Supplementary Note: Sequential mutations in an antibody Fv against a carrier domain-containing protein from Budviciaceae

The target is a carrier domain-containing protein from Budviciaceae, and its sequence, possibly one domain of the full protein, is MDYLQQSKTILSGCLSVPVDRIEADSTLEGLKPGLDSVTFASIMMEVERRVKKEVPAAEWLDLETAADLARILERHGRE
The starting antibody Fv, given as its heavy and light chains, each numbered sequentially from its first residue, is VH: EVQLQESGPSLVKPSQTLSLTCSVTGDPDSDDDMSWIRKFPGNKLEYMGYIRSDGRTVYHPSLKSRISITRDTSKNQHYLQLSSVTTEDTATYYCANEGQDYWGEGTLVTVSA VL: DIVLTQSPATLSVTPGDSVSLSCRASQSVFFMLHWYQQKSHESPRLLIKYIIFLMSGIPSRFSGSGSGTDFTLSINSVETEDFGMYFCQQSVGDHRTFGGGTKLEIK

A model of the two together, with the target as the first chain:
Amino acid sequence: MDYLQQSKTILSGCLSVPVDRIEADSTLEGLKPGLDSVTFASIMMEVERRVKKEVPAAEWLDLETAADLARILERHGRE
Amino acid sequence: EVQLQESGPSLVKPSQTLSLTCSVTGDPDSDDDMSWIRKFPGNKLEYMGYIRSDGRTVYHPSLKSRISITRDTSKNQHYLQLSSVTTEDTATYYCANEGQDYWGEGTLVTVSA
Amino acid sequence: DIVLTQSPATLSVTPGDSVSLSCRASQSVFFMLHWYQQKSHESPRLLIKYIIFLMSGIPSRFSGSGSGTDFTLSINSVETEDFGMYFCQQSVGDHRTFGGGTKLEIK
Repeated sequence: MDYLQQSKTILSGCLSVPVDRIEADSTLEGLKPGLDSVTFASIMMEVERRVKKEVPAAEWLDLETAADLARILERHGRE
Repeated sequence: EVQLQESGPSLVKPSQTLSLTCSVTGDPDSDDDMSWIRKFPGNKLEYMGYIRSDGRTVYHPSLKSRISITRDTSKNQHYLQLSSVTTEDTATYYCANEGQDYWGEGTLVTVSA
Repeated sequence: DIVLTQSPATLSVTPGDSVSLSCRASQSVFFMLHWYQQKSHESPRLLIKYIIFLMSGIPSRFSGSGSGTDFTLSINSVETEDFGMYFCQQSVGDHRTFGGGTKLEIK
């Protein structure tokens, strides 16, 4: 599984940003300045839909970059 | 479809240990949390605790000295033990993955002499 | 520990009324506030996840709002199948907790 590519795909859809503009170190705030709570929650919902489990709150609070989201996907990913 | 079903005694005497089993059937294709939640007379819900796929447990602080949540992954079963029960532990007990909206039917346990 | 306080404890309404149910947290719960419904003789069910997201199959007359510590569940034009208990739940702490519940009952 290419979790970084999945992360970029999720961020592209939820933030309305072309996937080719997203790098591993891109921050969510940098991709979408003024990121609101609805948009952030849509990312959480999409990740949990894909991994089919709840992700612990602490992991969401530490999320800054596309690479961070990829690590969440990898940690909770399906086999 | 994932289904959850609680089983165990419906009557337990004070000071005994309440033991319940949650059986999981269907196609559970992810490791996920399993929670125990109870509803008291008077329609109050208490989140008792949960066990994660890696075996870590989290318990409500008021129950921490009396509660044990365990599982047997080979049987697709989860277990609740609550020691030293009193009449205040009379409730309907649910196993659930509530965040994915999977709930058992619930089982009423009465604690009475 | 995070205490969720729901008010009112009971709402008596006529079908067709619109209502709002309040949930106040003792400290910020970020986005980790969810709403559950429990009708008589049924198991609870998840209505709304992360403050505002309606679960599949939940009627659009339900909506959620709020942030931080103050949250609201709204039901626009209550239907007879809506009567029952409503609970908020937080999942930000070391352990998850429910609010004390609001009973929605027919007037």
All structures and all binding outcomes described here are computed predictions; none has been measured.

1. Light F53Y. Regarding the target, this mutant is predicted to be a better binder than the best design so far, which at this point is the starting design. Position 53 lies in CDR-L2. The original Phe53 rests against the target's Ala41, Ser42 and Met45. Tyr53 stays against Ser42 and Met45, while the neighboring light Ile52 picks up contact with Ala41. Tyrosine keeps the aromatic ring and adds a hydroxyl group, which probably suits a surface that mixes nonpolar Met45 with polar Ser42. The mutation is carried forward.

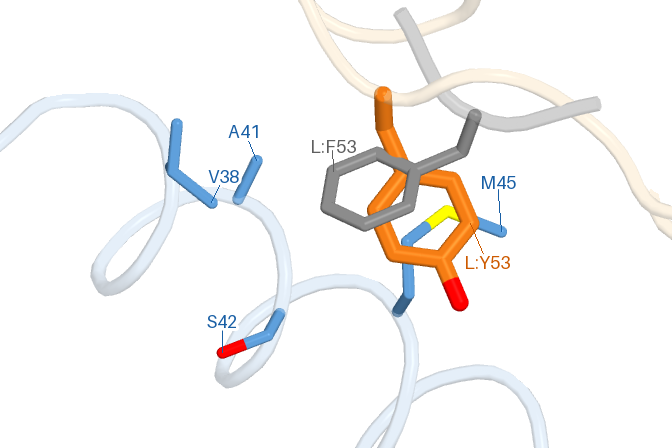
Light F53Y, with the old side chain in gray, the new one in orange and the target's Val38, Ala41, Ser42 and Met45 in blue. In every panel, a dashed line is a polar contact in that particular model; a bond that most other predictions lack is treated as absent in the text.

2. Light I52T. This mutant is annotated, by prediction, as affinity-enhancing relative to the best design so far. The residue is next to Tyr53 in CDR-L2. Ile52 touches the target's Val38 and Ala41; Thr52 is smaller and more polar, and it keeps only the contact with Val38. A lost contact would not by itself suggest a gain, so the listed contacts do not explain this result. What the prediction does indicate is that the greasier side chain is not needed here. Thr52 joins the best design so far.

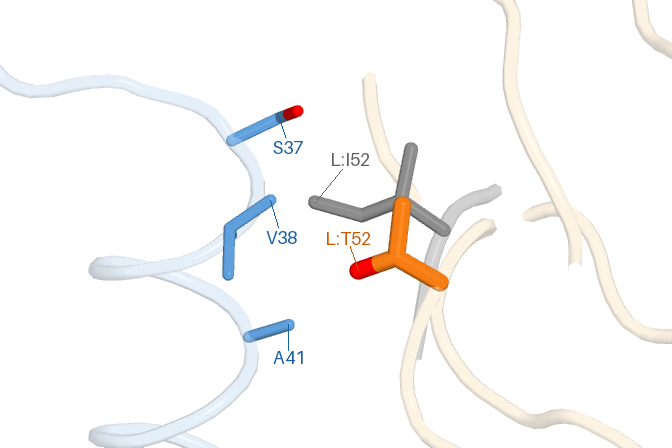
Light I52T beside the target's Ser37, Val38 and Ala41.

3. Heavy G99A. Entry type: mutant. Change: heavy G99A. Predicted verdict: neutral for binding. Position 99 is in CDR-H3, where Gly99 makes only slight contact with the target's Glu54. Ala99 instead rests against the target's Lys53. The mutation adds a single methyl group, and the most likely reading is that so small a nonpolar addition gains little from a charged lysine. The best design so far is unchanged and keeps Gly99.

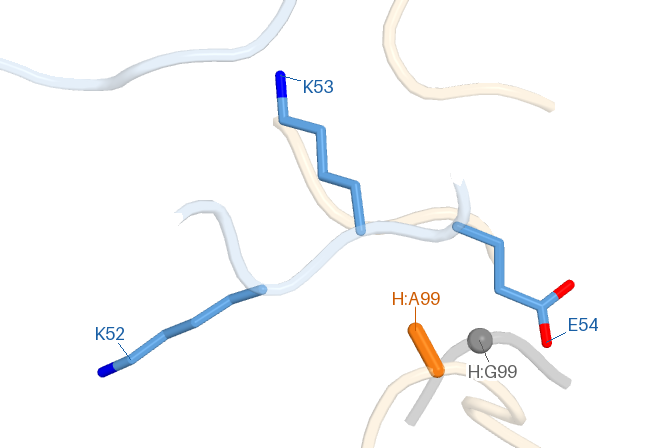
Heavy G99A with the target's Lys52, Lys53 and Glu54.

4. Light Y53K. Judged against the best design so far, this mutant's predicted hold on the target is far looser. The mutation returns to the CDR-L2 position changed in the first paragraph. Tyr53 now lies against the target's Ala41, Ser42 and Met45, and Lys53 cannot be placed there with confidence, so its own contacts are unknown. A plausible reason is that a flexible, positively charged chain is a poor substitute for an aromatic ring beside Ala41 and Met45, neither of which offers a partner for the charge. Tyr53 is retained.

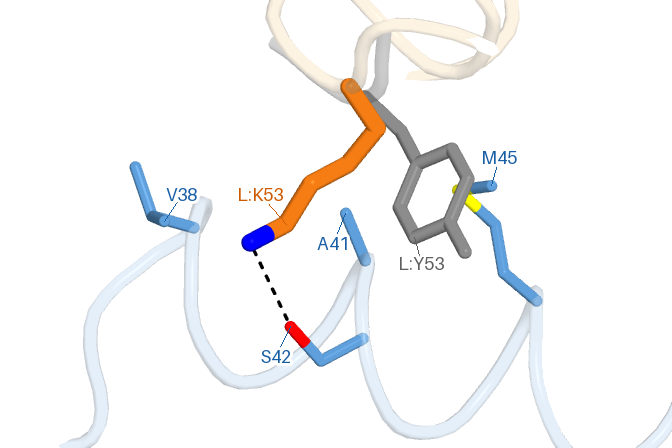
Light Y53K near the target's Val38, Ala41, Ser42 and Met45.

5. Light K49Y. With this mutation installed, the antibody is expected to prove a far inferior binder to the best design so far. Position 49 is a framework residue of the light chain, just ahead of CDR-L2. Lys49 lies along the target's Met45 and forms a salt bridge with the target's Glu48. The model gives no trustworthy placement for Tyr49. Tyrosine is uncharged and cannot replace the salt bridge, which probably accounts for much of the predicted loss. Lys49 stays.

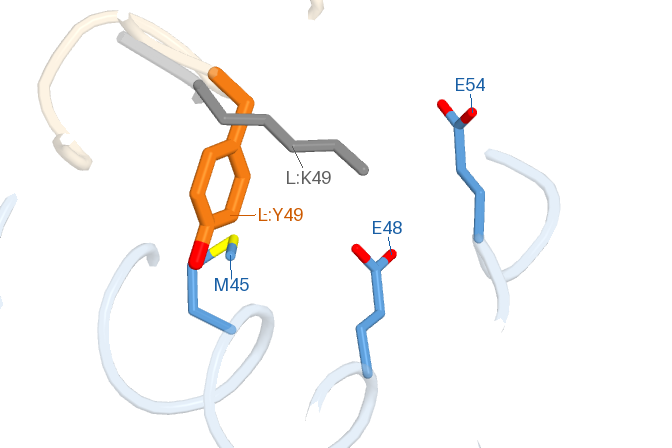
Light K49Y, with the mutant laid onto the earlier design's pose, and the target's Met45, Glu48 and Glu54.

6. Light Y53G. The short version for this mutant: likely worse binding than the best design so far, according to the prediction. The mutation removes the whole side chain at CDR-L2 position 53. Where Tyr53 covers the target's Ala41, Ser42 and Met45, Gly53 only grazes Ala41 and Met45. Two neighboring contacts also disappear, light Phe31 with Ser37 and light Met55 with Met45. The loss of the aromatic surface is the likely cause. The predicted penalty is plain, though smaller than the one for lysine at the same position. The best design so far keeps Tyr53.

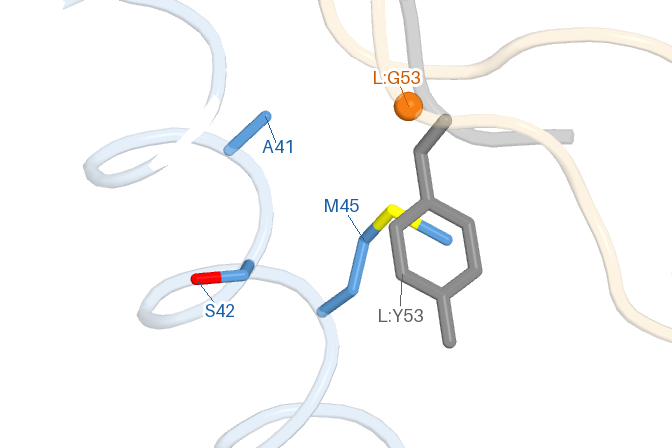
Light Y53G and the target's Ala41, Ser42 and Met45.

7. Light M32F. Regarding the target, this mutant is predicted to be a better binder than the best design so far. Position 32 is in CDR-L1. Met32 lies against the target's Ala57 and Trp60. Phe32 holds both of those and also reaches Met44 and Leu61, so one side chain now touches four target residues. All four are nonpolar, and the larger aromatic side chain probably gains by covering more of that greasy surface. Phe32 is carried forward.

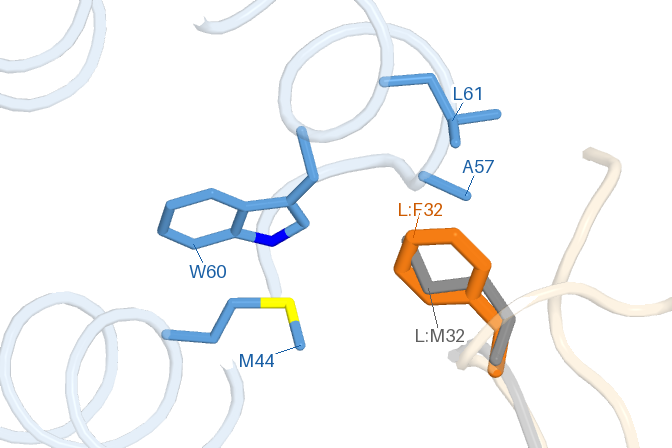
Light M32F among the target's Met44, Ala57, Trp60 and Leu61.

8. Light S91D. This mutant is annotated, by prediction, as strongly affinity-lowering relative to the best design so far. Position 91 belongs to CDR-L3. Ser91 is a minor participant, making slight contact with the target's Glu54 and Ala57. Asp91 places a negative charge close to Glu54, which is itself negative. Repulsion between the two acids is the likely reason for the large predicted loss, and it shows that a position contributing little can still do harm when given the wrong charge. Ser91 remains.

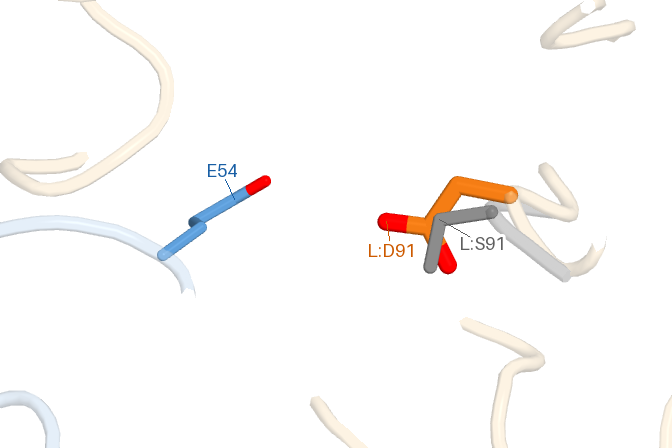
Light S91D and the target's Glu54.

9. Heavy D31N. Entry type: mutant. Change: heavy D31N. Predicted verdict: neutral for binding. Position 31 is in CDR-H1. In the starting design, Asp31 sits near the target's Glu79, a pairing of like charges, but in the best design so far it has no steady contact with the target. Asn31, similar in size and uncharged, makes only slight contact with Glu79. Removing the negative charge might have been expected to help, but the residue is probably too loosely engaged for its charge to matter much. The best design so far keeps Asp31.

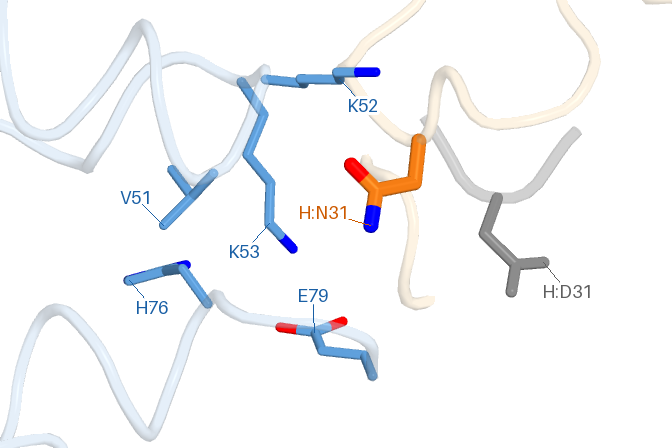
Heavy D31N with the target's Val51, Lys52, Lys53, His76 and Glu79.

10. Light K49W. Judged against the best design so far, this mutant's predicted hold on the target is far looser. In the current design, framework residue Lys49 touches the target's Met45 and forms salt bridges with both Glu48 and Glu54. Trp49 has no dependable modelled position. Tryptophan offers a large aromatic surface but no positive charge, so it leaves two target acids without their partner, and this is the probable source of the loss. Lys49 is kept.

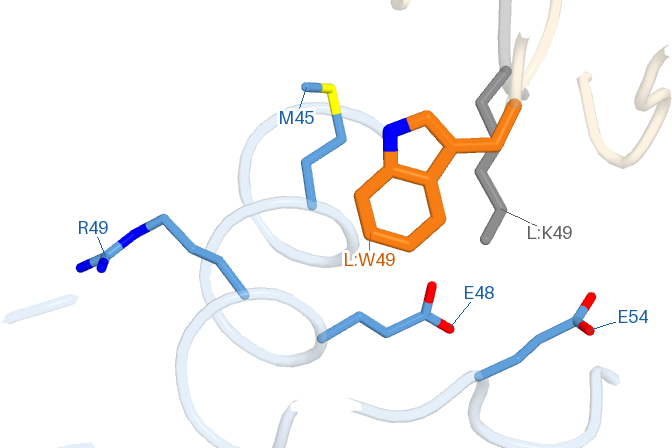
Light K49W near the target's Met45, Glu48, Arg49 and Glu54.

11. Light Y50L. With this mutation installed, the antibody is expected to prove a far inferior binder to the best design so far. Position 50 opens CDR-L2. Tyr50 lies against the target's Ala41, Met44, Met45 and Glu48, and it also forms a hydrogen bond to Glu48. Leu50 keeps the contacts with Ala41, Met44 and Met45 but loses Glu48 entirely. Light Tyr53 also loses Ser42, and light Met55 loses Met45. Since most of the nonpolar contact survives, the missing hydrogen bond is a likely contributor. Tyr50 stays.

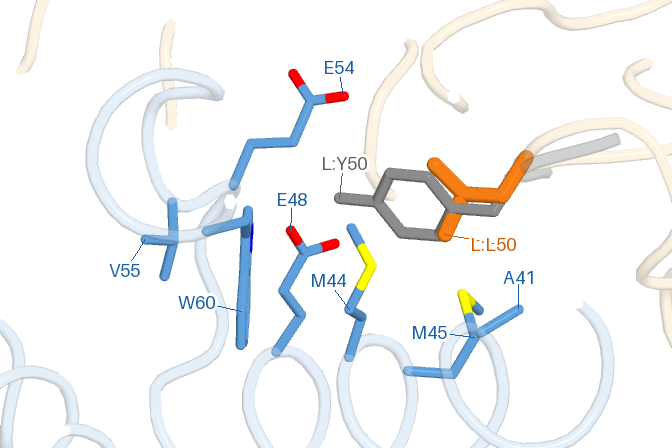
Light Y50L and the target's Ala41, Met44, Met45, Glu48, Glu54, Val55 and Trp60.

12. Light K49Y. The short version for this mutant: likely far worse binding than the best design so far, according to the prediction. The same mutation appears in paragraph 5, but here it is made in a design that also carries light Phe32. Lys49 now bridges to both Glu48 and Glu54 of the target while touching Met45. Tyr49 again has no reliable placement. The changed background does not rescue it, which is consistent with a need for positive charge at this position. Lys49 is retained.

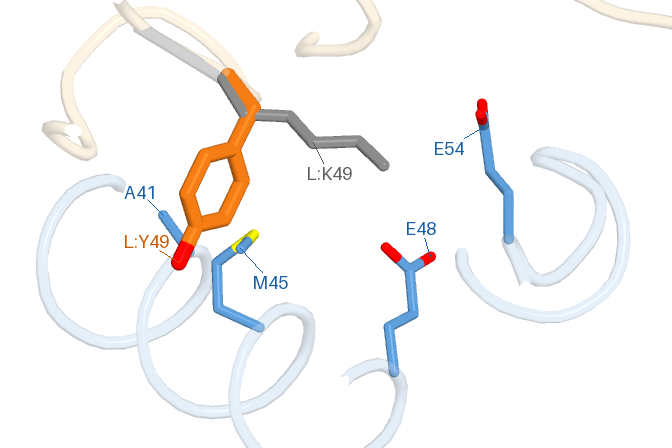
Light K49Y, with the mutant laid onto the earlier design's pose, beside the target's Ala41, Met45, Glu48 and Glu54.

13. Light V92L. Regarding the target, this mutant is predicted to be about as good a binder as the best design so far. Position 92 is in CDR-L3, where Val92 only brushes the target's Ala57. Leu92 is slightly larger and brushes both Ala57 and Leu61. Elsewhere, heavy Ser53 gains a hydrogen bond to the target's Lys53. Neither change registers as a predicted benefit, perhaps because the added nonpolar contact is so slight. Val92 remains in the best design so far.

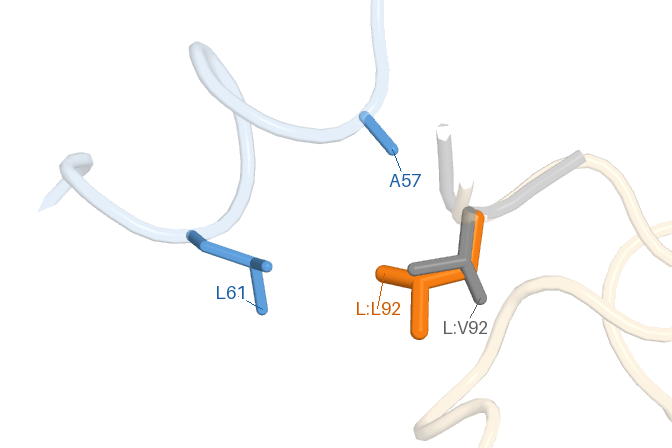
Light V92L with the target's Ala57 and Leu61.

14. Heavy E98R + light F30N + light F31I. This triple mutant is annotated, by prediction, as affinity-enhancing relative to the best design so far. In CDR-H3, heavy Glu98 grazes the target's Glu54, while Arg98 grazes Glu54 and Pro56. In CDR-L1, light Asn30 keeps Phe30's contact with Leu61, and Ile31 keeps Phe31's contacts with Ser37, Phe40 and Met44 while adding Ala41. Light Lys49 also gains contact with Glu54. Replacing an acid near Glu54 with a base is favorable on charge grounds, but the three mutations were made together and the gain cannot be assigned to any one of them. All three are carried forward.

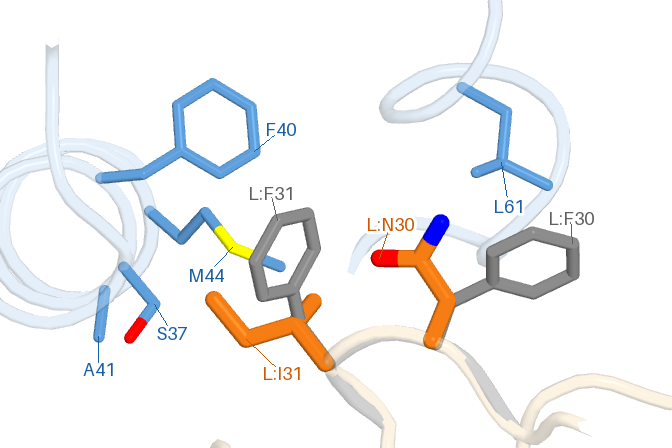
Light F31I and light F30N with the target's Ser37, Phe40, Ala41, Met44 and Leu61.

15. Light N30I + light F32I + light T52V. Entry type: mutant. Change: all three together. Predicted verdict: strongly destabilizing for binding. Ile30 still touches the target's Leu61, and Val52 still touches Val38. Ile32 keeps only Ala57, where Phe32 also covers Met44, Trp60 and Leu61. Light Ile31 loses Ser37 and Ala41, and light Lys49 loses its packing against Glu54. The shrunken contact at position 32 is the most visible change and may weigh heavily, but the mutations were not separated. The best design so far is unchanged.

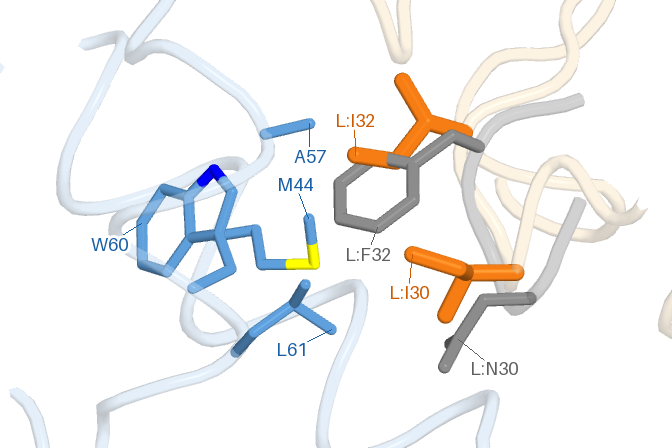
Light F32I and light N30I with the target's Met44, Ala57, Trp60 and Leu61.

16. Light Y50I. Judged against the best design so far, this mutant's predicted hold on the target is far looser. Tyr50 in CDR-L2 contacts the target's Ala41, Met44, Met45 and Glu48 and forms a hydrogen bond to Glu48. Ile50 retains only Ala41 and Met44. Light Ile31 also loses its contacts with Ser37, Ala41 and Met44. As with leucine, an aliphatic side chain cannot make the hydrogen bond to Glu48, a likely part of the loss. Tyr50 is kept.

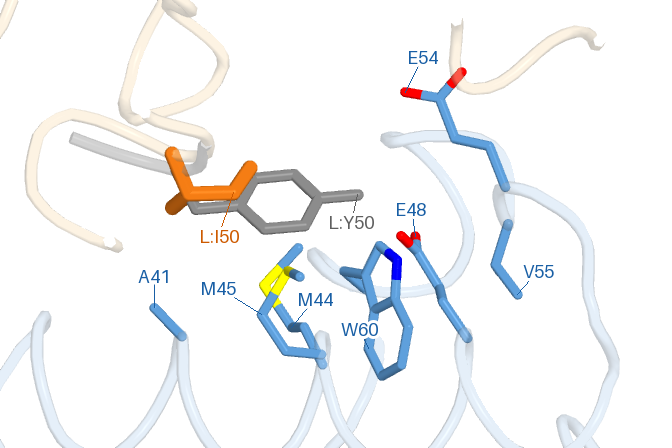
Light Y50I with the target's Ala41, Met44, Met45, Glu48, Glu54, Val55 and Trp60.

The overall best is therefore the triple mutant of paragraph 14. Relative to the starting design it carries heavy E98R and light F30N, F31I, M32F, I52T and F53Y, and it is predicted to bind far better. Its sequence is VH: EVQLQESGPSLVKPSQTLSLTCSVTGDPDSDDDMSWIRKFPGNKLEYMGYIRSDGRTVYHPSLKSRISITRDTSKNQHYLQLSSVTTEDTATYYCANRGQDYWGEGTLVTVSA VL: DIVLTQSPATLSVTPGDSVSLSCRASQSVNIFLHWYQQKSHESPRLLIKYITYLMSGIPSRFSGSGSGTDFTLSINSVETEDFGMYFCQQSVGDHRTFGGGTKLEIK

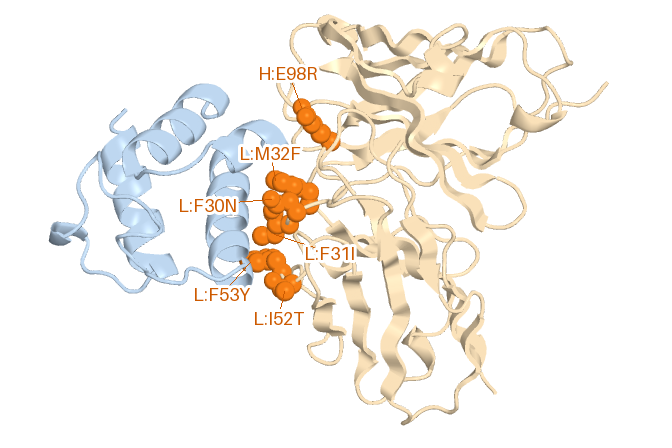
The whole final complex, with the target in pale blue, the binder in pale orange and the side chains that differ from the start as orange spheres.

What this target wants from a binder. The predictions favor a light chain that joins nonpolar contact to a few well-placed polar ones. At light 49 they favor lysine, facing the target's Glu48 and Glu54; tyrosine and tryptophan both fare far worse. At light 50 they favor tyrosine, which combines nonpolar contact with a hydrogen bond to Glu48 that leucine and isoleucine cannot supply. At light 53 an aromatic side chain suits Ala41, Ser42 and Met45, with tyrosine ahead of phenylalanine, glycine worse and lysine far worse.

At light 32, phenylalanine is favored over methionine against Met44, Ala57, Trp60 and Leu61; isoleucine appears only in a failing combination, so its own cost is uncertain. At light 52, threonine is preferred to isoleucine for reasons the contacts do not show, and valine was never tested alone. Light 30 and 31 touch Leu61 and the Ser37 to Met44 surface respectively, but their best side chains remain unsettled because their mutations always came in groups.

Negative charge near the target's Glu54 is best avoided, as light S91D suggests. Light Arg96, which forms a salt bridge with Glu54 in the final model, is reasonable to keep, although it was never varied. The heavy chain appears less sensitive where it was tested singly: positions 31 and 99 tolerate small changes without predicted gain or loss, and the separate effect of arginine at heavy 98 is unknown.